Substitutions in a minibinder against an ArsR/SmtB family metalloregulator

The binder covers a largely helical surface formed by segments near both ends of the target chain, where aromatic and leucine side chains lie among charged ones. The target is an ArsR/SmtB family metalloregulator transcription factor from Actinomycetota.

Target sequence: MDVFAVLAEPARRRILDRLRRSESSVGELVRELSMGQPAVSKHLKVLREAGLVSSRTAAQQRIYRVEPRPLAALDEWLAPYRRLWDDRLDALEAHLDRQE

Starting 93-residue binder: SEDDIFMILFKIEDPFDEEEAREMYRLLMRIRRLVERRIEREGEEPSEEEIEEFREALEKLKEMYERYKPYLSDRNVRMVKLFQRFLEQQINQ

All structures and changes in binding described here are computed, and none has been checked by experiment. Each step modifies the best design so far and is compared with it. Substituted residues always belong to the binder.

Step 1 makes F86L and Q89M in helix 4, where Phe86 rests on target Leu96 and Gln89 on target Gln99. Computed binding goes down. The variant cannot be placed reliably on the target, so the cause is unclear.

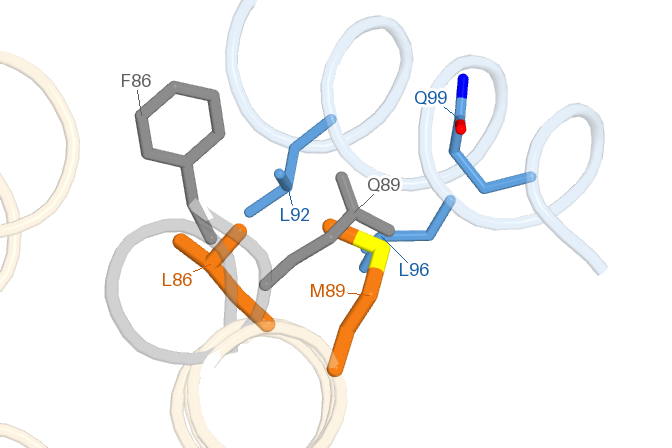
F86L and Q89M near target Leu92, Leu96 and Gln99, with old side chains gray, new ones orange and target residues blue. Dashes in these pictures mark polar contacts in a single prediction; some don't hold up in repeat predictions, and the text doesn't count them.

Step 2 combines I8K, L9I and K11I in helix 1 with Q89R. Ile8 touches target Phe4, Leu9 meets target Leu78 and Arg82, Lys11 grazes target Arg13, and Gln89 lies against target Gln99. Predicted binding is improved, and all four are kept. Lys8 and Ile9 retain target Phe4 and Leu78, respectively, and Ile11 reaches target Ala8. Arg89 hydrogen-bonds to the target's Gln99 and Leu96 backbone and forms a salt bridge with its Glu100. A long cation plausibly suits this acidic chain end, although its contribution is not isolated.

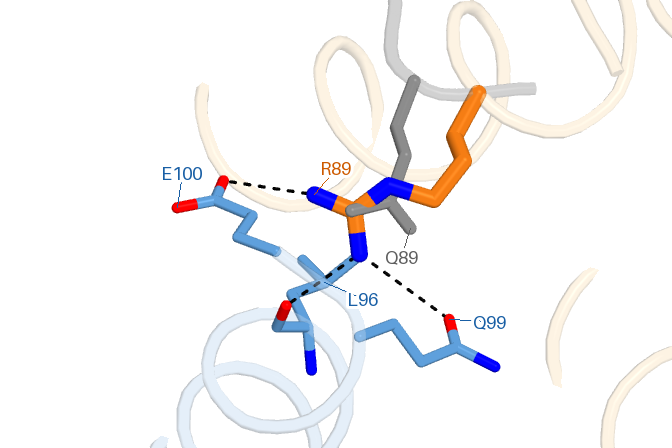
Q89R with target Leu96, Gln99 and Glu100.

Step 3 introduces E13D and R78Y. Glu13 pairs with target Arg82, while Arg78 lies on target Leu89 and forms salt bridges with target Asp90 and Glu93. The variant is predicted to bind far worse. No dependable complex emerges, but tyrosine's inability to balance those acids is a possible cause.

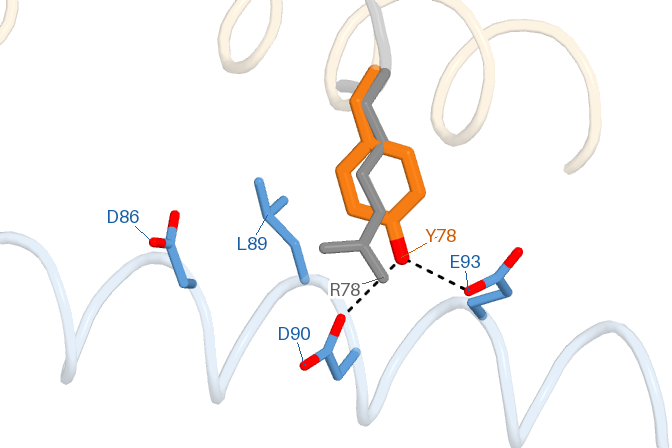
R78Y with target Asp86, Leu89, Asp90 and Glu93.

In step 4, I12L changes a residue touching target Phe4 and Leu7, and F16M a loop residue that skims target Pro10 and Arg13. The pair outperforms the best design so far in silico and is carried forward. Leu12 keeps the same partners and Met16 only brushes target Pro10, so the contacts do not explain the gain.

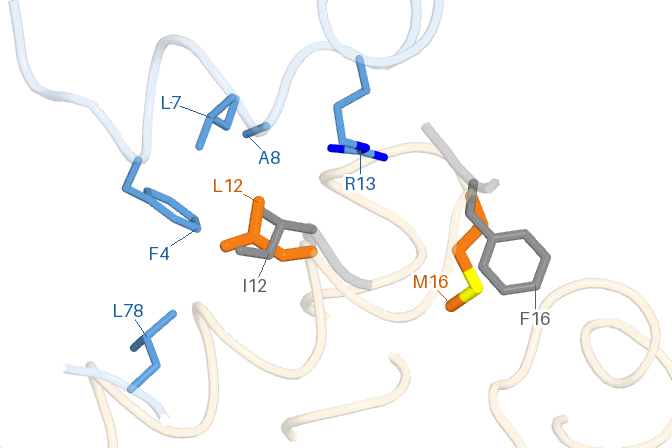
I12L and F16M with target Phe4, Leu7 and Arg13.

Step 5 tests E42S and L82K. Glu42 hydrogen-bonds to target Gln99, and Leu82 sits among target Leu89, Leu92 and Glu93. Computed binding drops sharply, leaving the binding geometry uncertain. Burying a charge between leucines may be costly, as may losing the hydrogen bond.

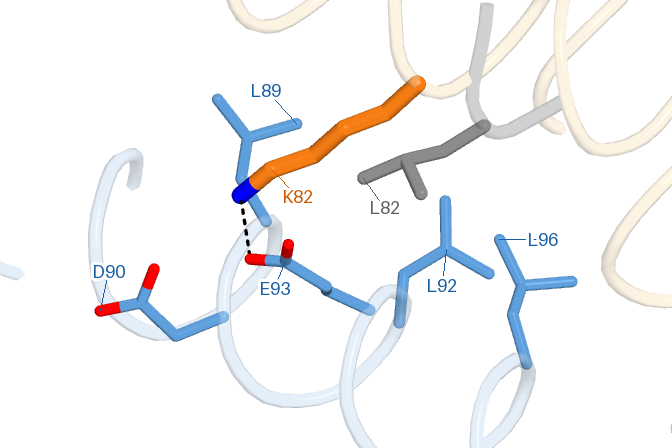
L82K with target Leu89, Leu92 and Glu93.

Step 6 makes I5A and E18V. Ile5 contacts target Trp77 and Tyr81, whereas Glu18 in helix 2 scarcely reaches target Ala8. These substitutions are predicted to strengthen binding and are retained. Ala5 keeps both aromatic partners, Val18 settles against target Ala8, and binder Ile9 and Phe10 gain contact with target Trp85. The smaller alanine may let helix 1 sit closer, while valine may suit the nonpolar alanine better than glutamate does.

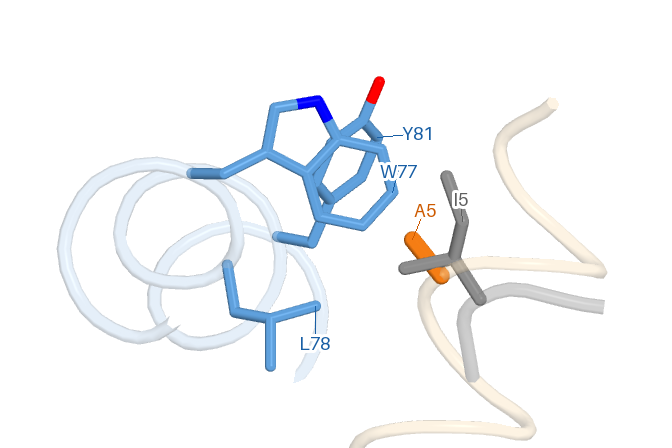
I5A with target Trp77, Leu78 and Tyr81.

Step 7 enlarges two rings through F6W and F10W. Both phenylalanines touch target Trp85, and Phe6 also meets target Tyr81, Leu84 and Arg88. Predicted binding is greatly reduced. The tryptophans keep most partners, but Trp6 loses target Arg88 and binder Ile9 loses target Trp85, suggesting that the added bulk disturbs a close fit.

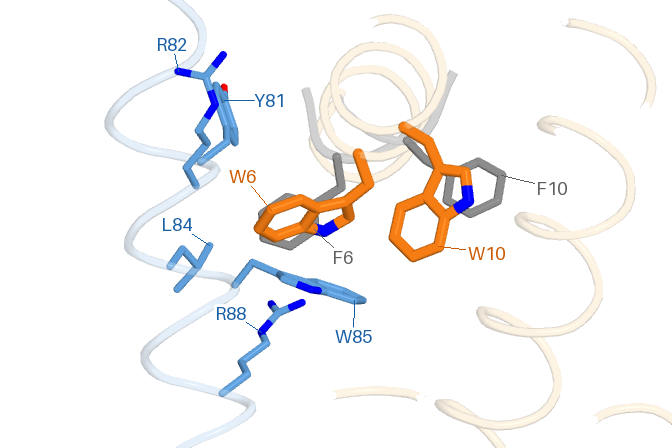
F6W and F10W with target Tyr81, Leu84, Trp85 and Arg88.

Step 8 pairs R78T with L82F. Both original residues touch target Leu89, with Arg78 also bridging to target Asp90 and Glu93, and Leu82 contacting target Leu92 and Glu93. The variant underperforms by a wide margin in silico and has no trustworthy placement. Threonine cannot form the salt bridges, and phenylalanine may fit poorly between the leucines.

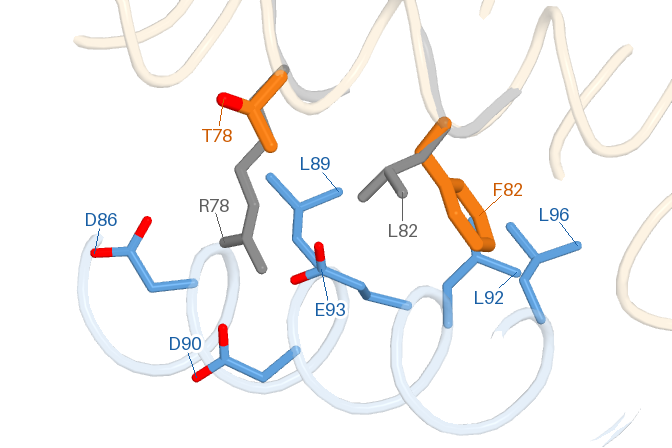
R78T and L82F, overlaid on the earlier design's pose, with target Leu89, Asp90, Leu92 and Glu93.

Step 9 introduces D4E and R85W. Asp4 grazes target Trp77, and Arg85 lies on target Leu96 while pairing with target Asp97 and Glu100. Predicted binding is essentially unchanged, and neither is adopted. Glu4 has no stable partner, Trp85 keeps only target Leu96, and binder Lys8 gains target Trp77. Either the lost salt bridges matter little or new packing offsets them.

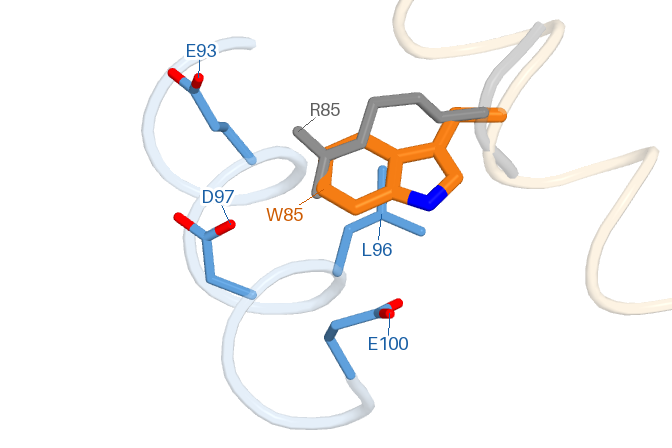
R85W with target Leu96, Asp97 and Glu100.

Step 10 tests I9E and L82I. Ile9 is surrounded by target Leu78, Tyr81, Arg82 and Trp85, and Leu82 by target Leu89, Leu92 and Glu93. The combination is predicted to weaken binding. Ile82 keeps its partners and Glu9 gains a salt bridge to target Arg82, but binder Phe6 loses target Tyr81, Leu84 and Arg88. The ion pair may not repay the cost of placing a carboxylate in a mostly nonpolar patch.

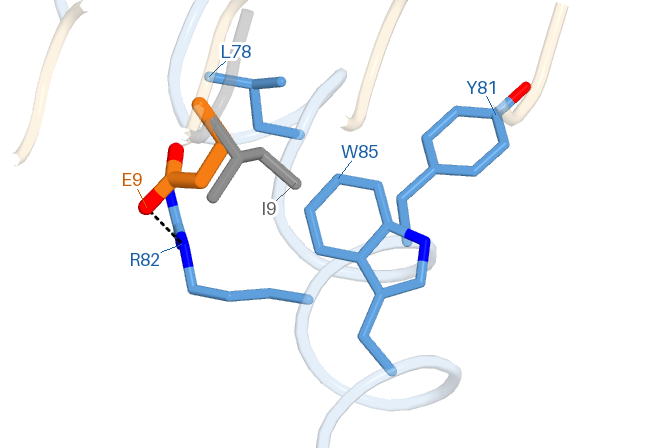
I9E with target Leu78, Tyr81, Arg82 and Trp85.

Step 11 makes E2Y and K8L. Glu2 touches target Leu84 and pairs with target Arg88, while Lys8 rests on target Phe4. Computed binding falls. Tyr2 adds target Tyr81 and Leu8 adds target Leu74 and Leu78, but the salt bridge disappears and binder Leu12 leaves target Phe4. Those losses may outweigh the extra hydrophobic contact.

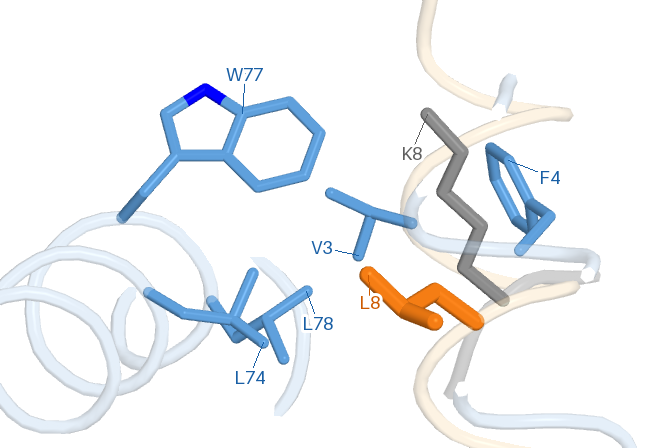
K8L with target Phe4, Leu74 and Leu78.

In step 12, K8I restores the starting residue beside target Phe4, and M16Q alters a loop residue in marginal contact with target Pro10 and Arg13. This design is predicted to bind much worse. Gln16 remains peripheral, and Ile8 adds target Trp77 and Leu78. Binder Leu12 again loses target Phe4, hinting that a branched hydrophobic residue at position 8 shifts the helix, though the size of the drop is unexplained.

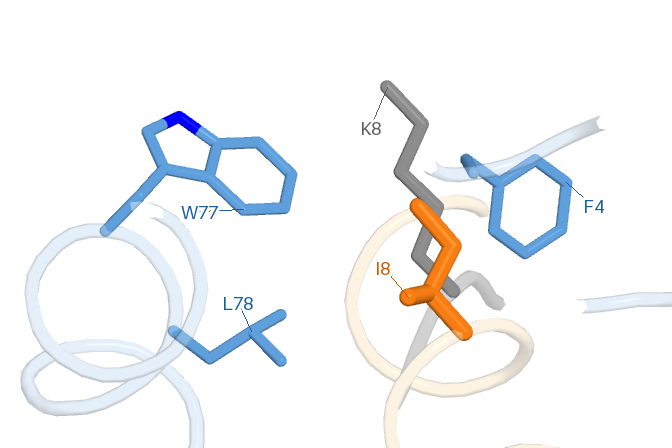
K8I with target Phe4, Trp77 and Leu78.

Step 13 combines K8I, E52R, M79Q and R89L. Lys8 touches target Phe4, Glu52 has no lasting target contact, Met79 lies on target Trp85 and Leu89, and Arg89 engages target Leu96, Gln99 and Glu100. The set underperforms in silico. Gln79 gains a hydrogen bond to target Trp85, but Leu89 of the binder keeps only packing against target Gln99, and binder Leu12 again parts from target Phe4. Either loss could contribute.

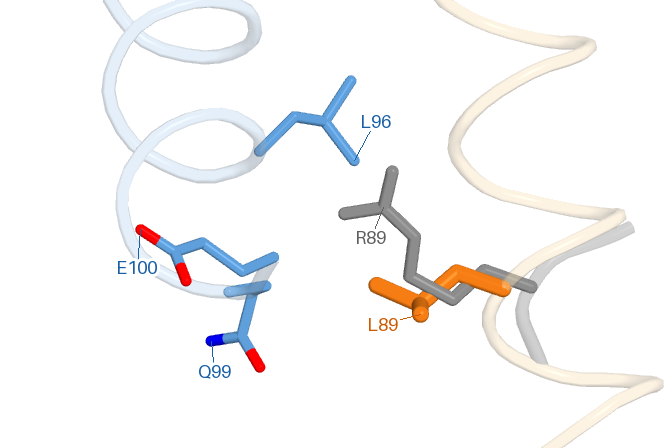
R89L with target Leu96, Gln99 and Glu100.

Step 14 introduces L82F and R85M. Leu82 contacts target Leu89, Leu92 and Glu93, and Arg85 contacts target Leu96, Asp97 and Glu100. Computed binding goes down steeply. Phe82 trades target Leu89 for Leu96, Met85 has no salt bridges, and binder Phe83 loses target Leu92. Since losing the same bridges is tolerated in step 9, the ring at position 82 is the likelier cause, although methionine's scant contact with target Leu96 may also matter.

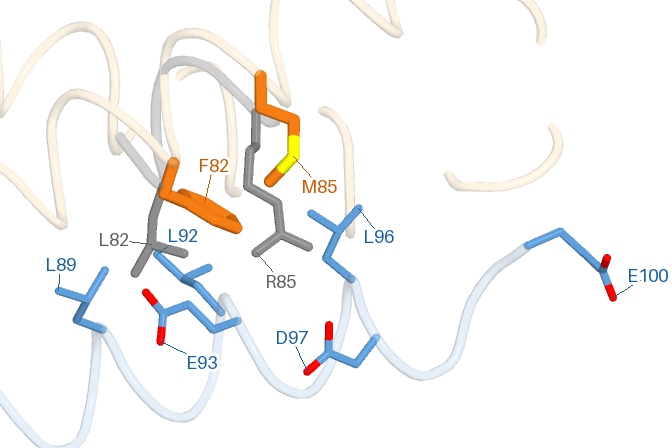
L82F and R85M with target Leu89, Leu92, Leu96, Asp97 and Glu100.

Step 15 tests D14S and F83Y. Asp14 in the loop brushes target Arg13, and Phe83 leans on target Leu92. The variant is predicted to bind better, and both substitutions are kept. Tyr83 preserves its contact, while binder Ser14 and Leu12 form backbone hydrogen bonds to target Arg13. These may account for the gain, though a role for the tyrosine cannot be excluded.

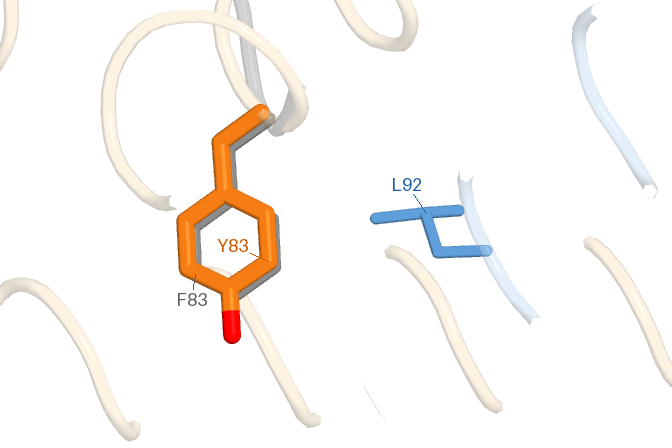
F83Y with target Leu92.

Step 16 makes K8R, R78I, F86L and R89K. Lys8 touches target Phe4, Arg78 pairs with target Asp90 and Glu93, Phe86 covers target Leu96, and Arg89 bonds to the target's Leu96 backbone and Glu100. Predicted binding is far lower, with no reliable complex to inspect. Removing Arg78 is a plausible cause, as in steps 3 and 8, but it is never tested alone.

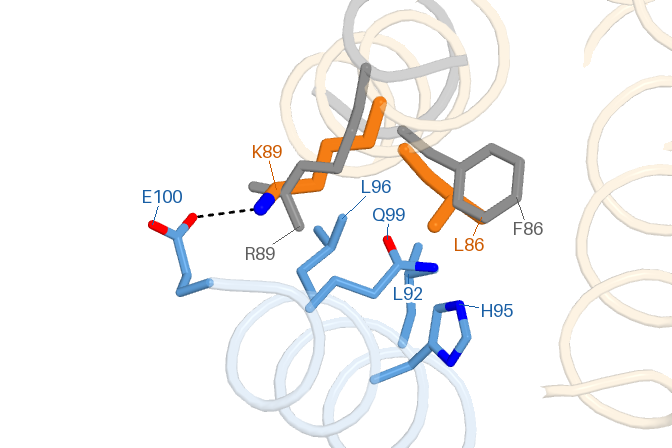
F86L and R89K with target Leu96, Gln99 and Glu100.

The best design overall comes from step 15 and carries I5A, I8K, L9I, K11I, I12L, D14S, F16M, E18V, F83Y and Q89R. It is predicted to bind far better than the starting design, and its interface is modelled with confidence.

Final sequence: SEDDAFMKIFILESPMDVEEAREMYRLLMRIRRLVERRIEREGEEPSEEEIEEFREALEKLKEMYERYKPYLSDRNVRMVKLYQRFLERQINQ

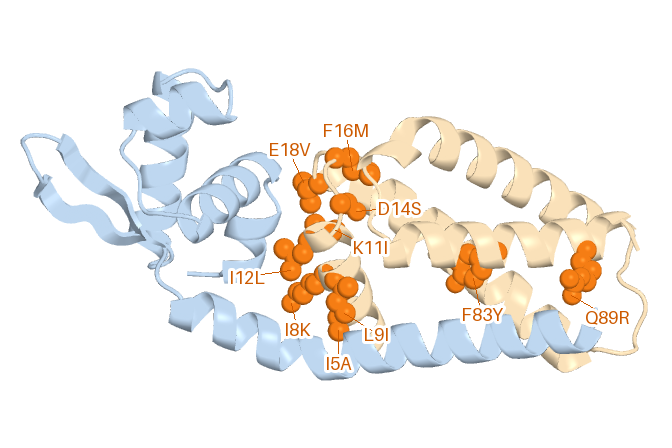
The final complex, with the target pale blue, the binder pale orange and side chains that differ from the start as orange spheres.

The predictions favor close nonpolar packing bordered by complementary charges, although every preference is inferred from grouped substitutions. On binder helix 1, they favor a small residue at 5, phenylalanines at 6 and 10 and isoleucine at 9 against the target patch from Trp77 to Trp85. Binder Glu2 complements target Arg88, and binder Lys8 and Leu12 cover target Phe4. Nearby, aliphatic residues at binder positions 11 and 18 meet target Ala8, and backbone hydrogen bonds hold target Arg13.

On binder helix 4, the predictions favor Met79, Leu82 and aromatic rings at 83 and 86 along target Leu89, Leu92 and Leu96. Binder arginines at 78 and 89 flank this strip and reach the target's acids, while position 85 appears more tolerant. They disfavor tryptophans at binder positions 6 and 10 together, leucine or isoleucine at 8, an acid at 9, and the tested replacements for Arg78 and Leu82. Added contacts tend not to improve computed binding when neighboring residues lose theirs.